# Side-chain replacements in a minibinder against an Entamoeba START domain-containing protein

The target is a START domain-containing protein from Entamoeba.

Target sequence: MLSSTITEFREYCLNNDEWQECLKDEIQTEYMRATKNNSVVSLKVISNDFKAFEPKEVYESICDPEFHKEWDPYLISWTVIDKKNEQTNVIRMLFKVPVITNREFVFDCETCCNERDGCEEYFIRFESTDSDKYPVSEGYVRGSIGLSGYLIRKENNQTVLYCIGNSDIGGVVPKWIVNNMAKSTVPTMLKGLREKLPKYKEWKNKQNEKK

Starting binder: MSELERQFREGFALFEGEIKPQNQAIIKRLLAEHAEPFAAEPSDKTLEERLGEWFSFVVREVAREN

In silico complex, binder last:
């Protein structure tokens, strides 16, 4: 049984009714949706660029914080700073932003696997809920993460990845800069993941040997 | 000075305090060298779209120099 938060996220990934398609090519479709905050746009990417991999492989590579640094060009660090329950950690993410002061985000990271009739669905859900409880890192500007994350599953016997990005970078930044950053961040991350993913198992074995 | 060029310059001035120190000189030079010709390009695009293109150009040039 899925938690209510994962159920909401699943619907957000799968239901396109309130999303506007803004780009489509052979490997992915991008959608945008206005949010309650007029300075933040949600981006959804549905990608077929991962069909050579099993959903579990993709999920594990995204969940590995050390590997995350290999494929996410914007990530400075990913630290577990609290644990809410077996499925939910509180993360502090330090994040490189071009040109301007780097950002930090504090958010819940909820993960789970759901099996339905032999088909596995893997979820990684992010959302800032209690970030005020944690001090801001010196030299950073605190942003916030709206409902976002990943769903990975098979559709027509091929792996499909859903990615939702919803970040408010905070600070005093003109909206045209915020919107331009939002449109490019998720596709850039996914391209990085796709380039590094084929080497994940070898990379992981080397990391385990060094321990 | 065109309104678009003015927006390019004023956009960065409004948040100059957030610009990383290593990038401030680069951006000052990019404004001096490129704001006018970039703003002068004919375009059917909205002000916001042109501002987005300007920002993307600045980001690419800053990355190239770092």
């Amino acid at each position: 049984m899925l938690s209510s938060t994962i159920t909401e996220f699943r619907e957000y990934c799968l239901n396109n009714d309130e999303w506007q398609e803004c780009l489509k090519d052979e490997i992915q479709t991008e959608y945008m949706r206005a949010t309650k905050n007029n300075s933040v746009v949600s981006l959804k990417v549905i990608s077929n660029d991962f069909k050579a991999f099993e959903p579990k492989e993709v999920y594990e590579s995204i969940c590995d914080p050390e590997f995350h640094k290999e494929w996410d060009p914007y990530l400075i660090s990913w630290t577990v700073i609290d644990k809410k329950n077996e499925q939910t950690n509180v993360i502090r993410m330090l994040f490189k932003v071009p040109v301007i002061t780097n950002r930090e985000f504090v958010f819940d990271c909820e993960t789970c696997c759901n099996e339905r009739d032999g088909c596995e669905e893997y979820f990684i859900r992010f959302e800032s809920t209690d970030s005020d409880k944690y001090p801001v890192s010196e030299g950073y500007v605190r942003g916030s993460i709206g409902l976002s994350g990943y769903l990975i599953r098979k559709e027509n016997n091929q792996t499909v990845l859903y990615c939702i990005g919803n970040s408010d970078i905070g600070g005093v930044v003109p909206k045209w800069i915020v919107n331009n950053m939002a449109k490019s961040t998720v596709p850039t991350m996914l391209k990085g993941l796709r380039e590094k993913l084929p080497k994940y198992k070898e990379w992981k074995n080397k990391q385990n040997e060094k321990k | 000075m065109s309104e678009l060029e003015r927006q390019f310059r004023e956009g960065f001035a409004l948040f100059e305090g957030e610009i990383k120190p290593q990038n401030q000189a680069i951006i000052k030079r990019l404004l001096a060298e490129h704001a006018e010709p970039f703003a002068a390009e004919p375009s059917d695009k909205t002000l916001e779209e042109r501002l987005g293109e300007w920002f993307s150009f600045v980001v690419r040039e800053v990355a190239r120099e770092n």

All structures and outcomes here come from computation, not from experiment.

## 1. F55I

Would I regret ordering F55I? Not really; predicted binding is about the same, and the starting design remains the incumbent. In the binder's third helix, F55 rests against target residues W176, I177 and M181. Isoleucine loses M181, while binder L14 picks up target P174. A smaller hydrophobic side chain apparently suffices here.

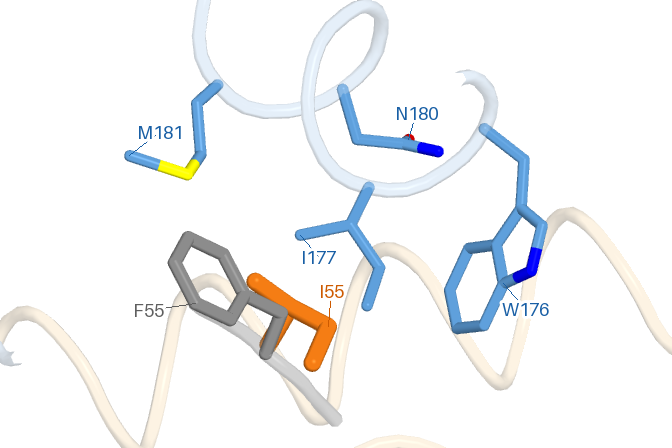
F55I, with the old side chain in gray, the new one in orange, and target W176, I177, N180 and M181 in blue. These views use one predicted model apiece and draw its polar contacts as dashes; a bond that most other predictions lack is treated as absent in the text.

## 2. F55S

Does the binder attach better after F55S? No, it is predicted to attach less well, so the incumbent stays. The mutant cannot be placed reliably on the target. Since isoleucine is tolerated, serine is probably too small or too polar to cover the hydrophobic patch around target W176 and I177.

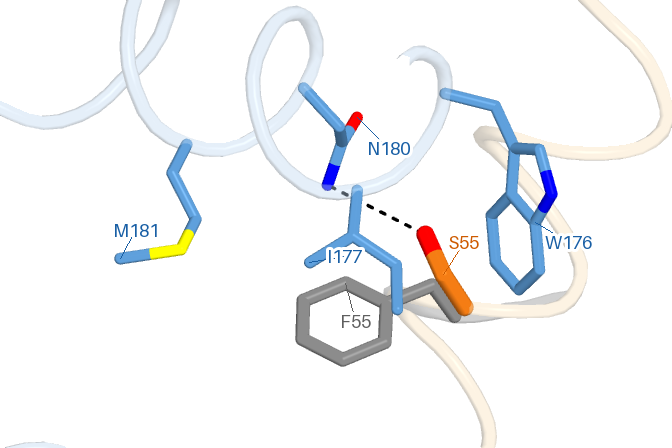
F55S beside target W176, I177, N180 and M181.

## 3. K20Y+L51I

Is K20Y+L51I a worse binder than the incumbent? Yes, far worse by prediction, and it is dropped. The binder's loop residue K20 hydrogen-bonds to target N102 and the backbone of V97 and V99, while L51, in binder helix 3, leans on target W176. Tyrosine may disrupt the loop's network, but without a dependable model of the mutant complex, neither replacement can be singled out.

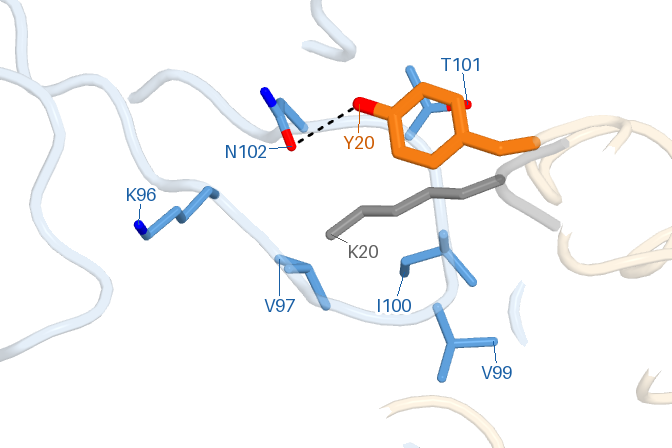
K20Y among target V97, V99, I100 and N102.

## 4. F12G+L51I

Any binding benefit from F12G+L51I? None; the pair is a predicted liability and is discarded. F12, in binder helix 1, only grazes target V99, and the mutant's bound arrangement is uncertain. Glycine could destabilize that helix, or isoleucine could fit target W176 poorly. L51I is never tested alone, so its share is unknown.

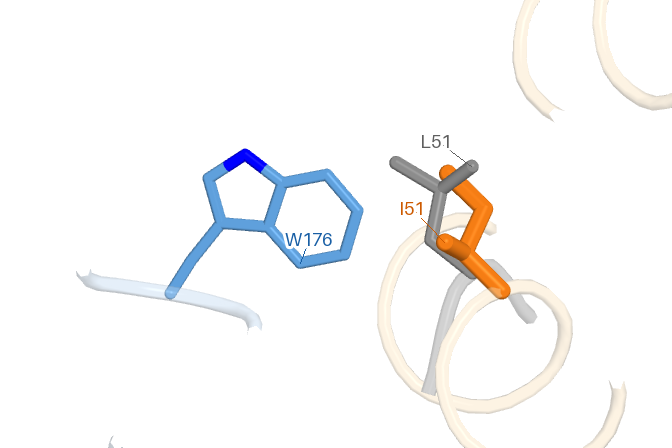
L51I next to target W176.

## 5. N23H+G52A

What does N23H+G52A do to affinity? It leaves predicted affinity about where it is, and neither replacement is kept. In binder helix 2, N23 hydrogen-bonds to the backbone of target V99, whereas histidine simply rests against that residue. In helix 3, alanine adds packing against target N180. The loss and gain may cancel, or both may matter little.

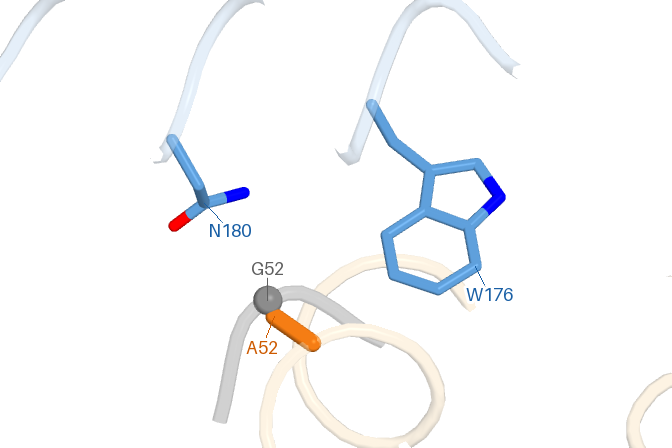
G52A near target W176 and N180.

## 6. E18D+F55W

Is E18D+F55W an order I would regret? No, it improves predicted binding and becomes the incumbent. In binder helix 1, D18 preserves the backbone-mediated bonds to target T101 and the salt bridge with R103, and trades a hydrogen bond to the V172 backbone for another to T101. Binder W55 keeps target W176 and I177, leaves M181 and reaches V99 and I100. Binder F8 also meets target W176.

The shorter acid may suit the space beside target T101, and the larger ring seems to span the target's helix and loop. Because the replacements arrive together, neither gets sole credit.

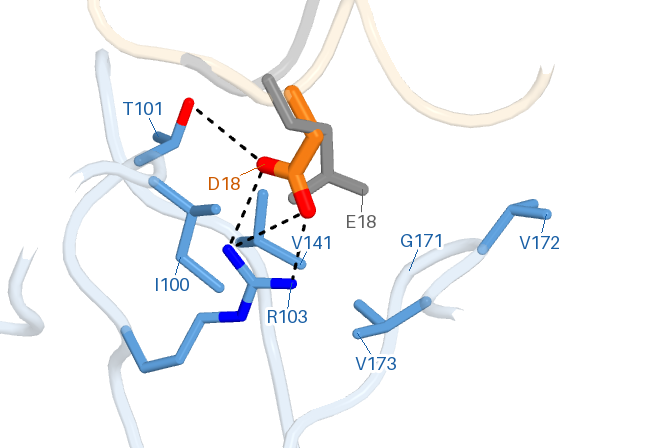
E18D with target I100, T101, R103 and V172.

## 7. G52H

Could you say whether G52H makes the binder attach better? No, it is expected to attach about as before, so glycine stays. In the incumbent, the G52 backbone already hydrogen-bonds to target N180. Histidine also bonds to N180 and lies against it, but as in the mutant containing alanine, extra packing there brings no evident gain.

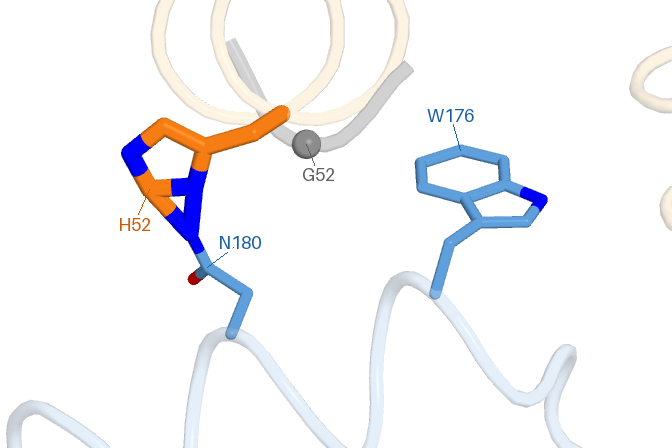
G52H beside target W176 and N180.

## 8. F15I

Does F15I make a worse binder than the incumbent? No, it is predicted to bind far better and is carried forward. In binder helix 1, F15 touches target I100, P174 and I177; isoleucine touches I100 and V173. Binder D18 now packs against target I100 and adds a bond to the T101 backbone, and binder I27 takes over from V62 against target V99. The compact, branched side chain plausibly lets the helix settle more snugly onto the target's loops.

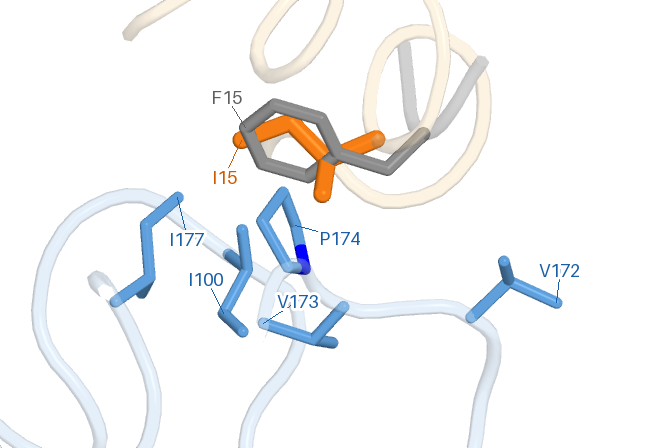
F15I among target I100, V173, P174 and I177.

## 9. D18V+W55L

Does binding benefit from D18V+W55L? No, the pair is a large predicted liability and is set aside. Valine retains the binder's backbone bonds to target T101 but loses the acid's hydrogen bonds and its salt bridge with target R103. Binder W55, by now touching target V99, W176, I177, N180 and M181, gives way to a leucine that reaches only I177 and N180. Either loss could contribute.

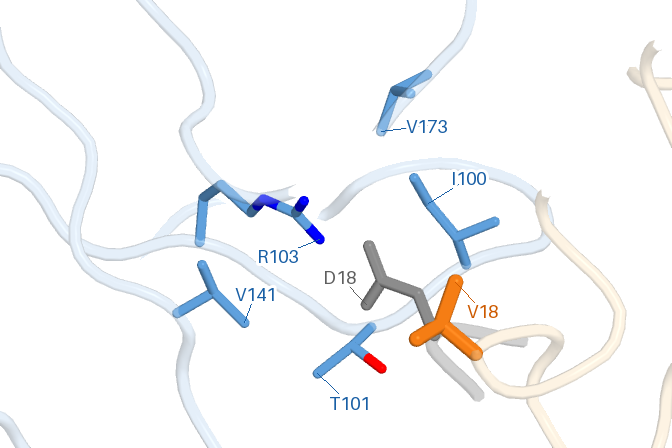
D18V near target I100, T101 and R103.

## 10. L14Y+V62Y

How does L14Y+V62Y affect affinity? It sharply reduces predicted affinity, and the incumbent stands. L14, in binder helix 1, sits against target V172 and P174, while V62, in helix 3, only brushes target V99. Either tyrosine might crowd its site, but no trustworthy complex emerges, so contacts cannot settle the cause.

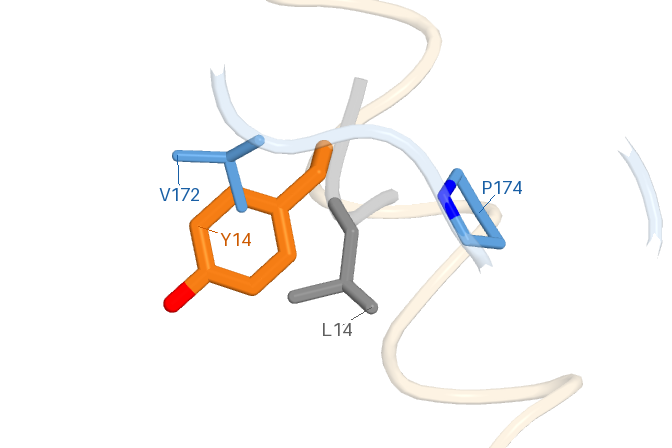
L14Y beside target V172 and P174.

## 11. V62E

Would I be sorry to have ordered V62E? Probably; predicted binding gets worse, so valine stays. Glutamate gains packing against target P98 and a hydrogen bond to the V99 backbone. However, binder K20, I27 and G52 lose their contacts with target T101, V99 and N180, respectively. Those losses, or the cost of a charge beside hydrophobic residues, may outweigh the local gain.

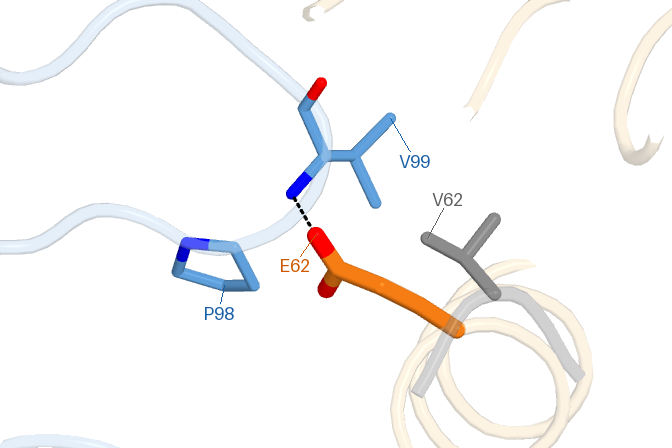
V62E next to target P98 and V99.

## 12. K20R

Does the binder hold the target better after K20R? No, it is modelled to hold less well, and lysine is retained. Arginine keeps the charge and the bonds to the backbone of target V97 and V99, and adds one to I100. It gives up the bond to target N102 and the packing against V99 and T101, which suggests that lysine's shape matters beyond its charge.

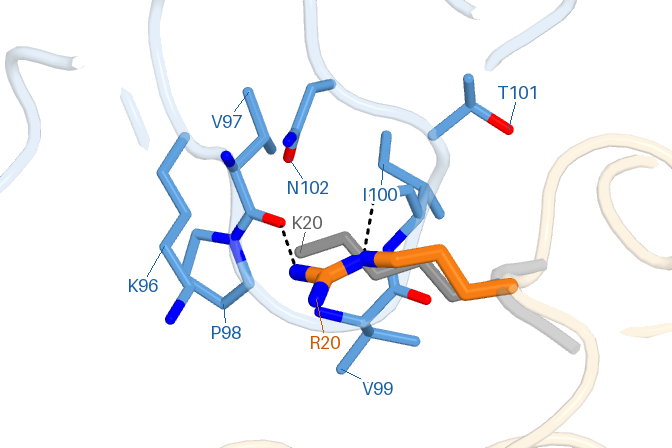
K20R along target residues K96 to N102.

## 13. L14E+N23S

Is the binder worse with L14E+N23S than without? Yes, it is predicted to bind worse, and both replacements are dropped. Glutamate hardly reaches target V172 and P174, nonpolar residues that presumably prefer leucine. Serine, shorter than asparagine, misses the hydrogen bond to the target's V99 backbone. That bond also disappears in N23H+G52A without net harm, which casts suspicion on L14E but does not isolate it.

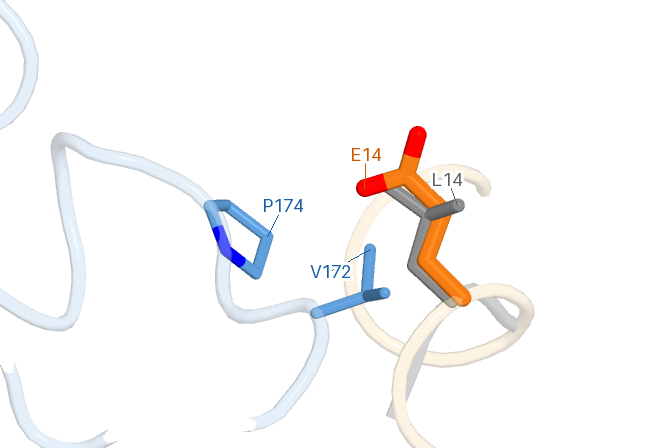
L14E with target V172 and P174.

## 14. I27K

Any gain in binding from I27K? None; it is a computed liability, and isoleucine stays. From binder helix 2, I27 nestles against target V99, whereas lysine makes no lasting contact with the target. Binder V62 returns to V99 but seemingly cannot make up for the lost hydrophobic packing.

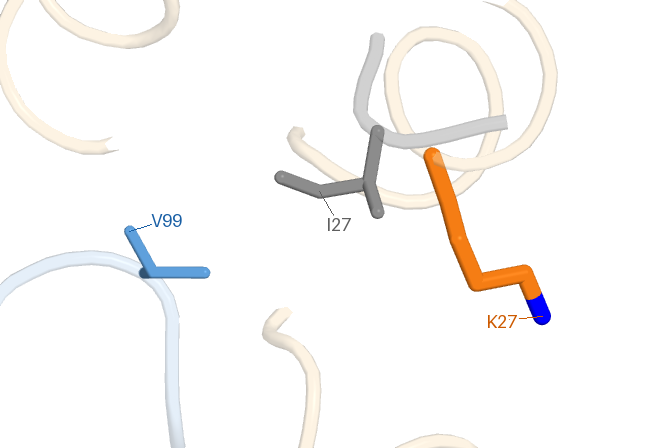
I27K near target V99.

## 15. F8L+I15Y

What happens to affinity with F8L+I15Y? It is predicted to fall, so the incumbent is unchanged. In binder helix 1, L8 loses phenylalanine's contact with target W176. Y15 shifts from target I100 and V173 to P174 and I177, and binder D18 and I27 surrender the contacts they gain with F15I. This resemblance to F15 suggests that an aromatic ring suits the site less well, though F8L may contribute.

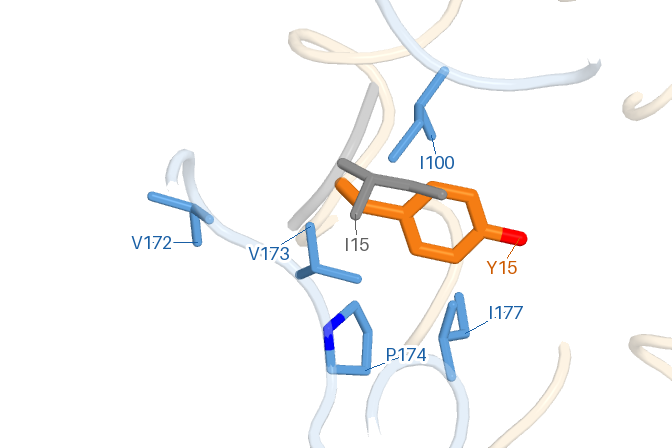
I15Y among target I100, V173, P174 and I177.

## 16. F8I

Would ordering F8I be cause for regret? No, it improves predicted binding and becomes the incumbent. Isoleucine only skims target W176, where phenylalanine packs against it. Binder F12 and W54 now meet W176, while binder W55 leaves it, and hydrogen bonds to target N179 and N180 disappear. The benefit may come indirectly from this repacking, though the contacts do not fully explain it.

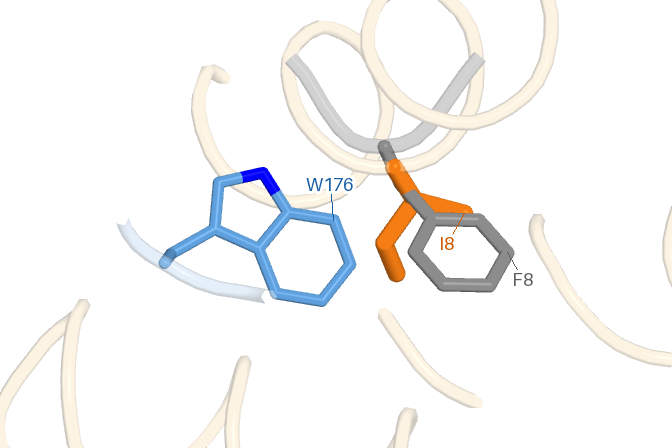
F8I beside target W176.

## What this target wants from a binder

The best design in the series carries F8I+F15I+E18D+F55W. It is predicted to bind far better than the start, and its interface is modelled with confidence.

Final binder: MSELERQIREGFALIEGDIKPQNQAIIKRLLAEHAEPFAAEPSDKTLEERLGEWWSFVVREVAREN

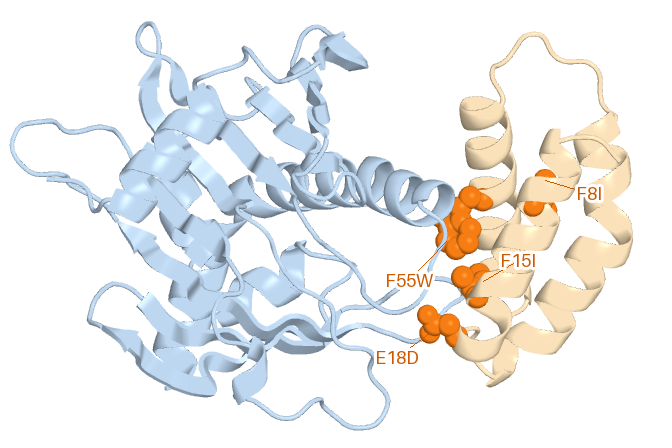
The final complex, with the target in pale blue, the binder in pale orange and the side chains that differ from the start as orange spheres.

Along the target's V97 to R103 stretch, the predictions favor polar anchors flanked by hydrophobic packing. Binder D18 engages target T101 and R103, binder K20 follows the target loop, and binder N23, I27 and V59 meet target V99 or P98.

Across target V172 to M181, they favor nonpolar side chains of suitable size: leucine at binder position 14, isoleucine at 15 and a hydrophobic residue at 55, where tryptophan's advantage is seen only together with E18D. Isoleucine is preferred to phenylalanine at binder position 8, leaving F12, L51 and W54 to cover target W176.

The predictions disfavor serine at binder position 55, arginine at 20, lysine at 27 and glutamate at 62. Paired replacements also argue, less directly, against removing the acid at 18, placing tyrosine at 15 or 20, and exchanging leucine at 14 for tyrosine or glutamate.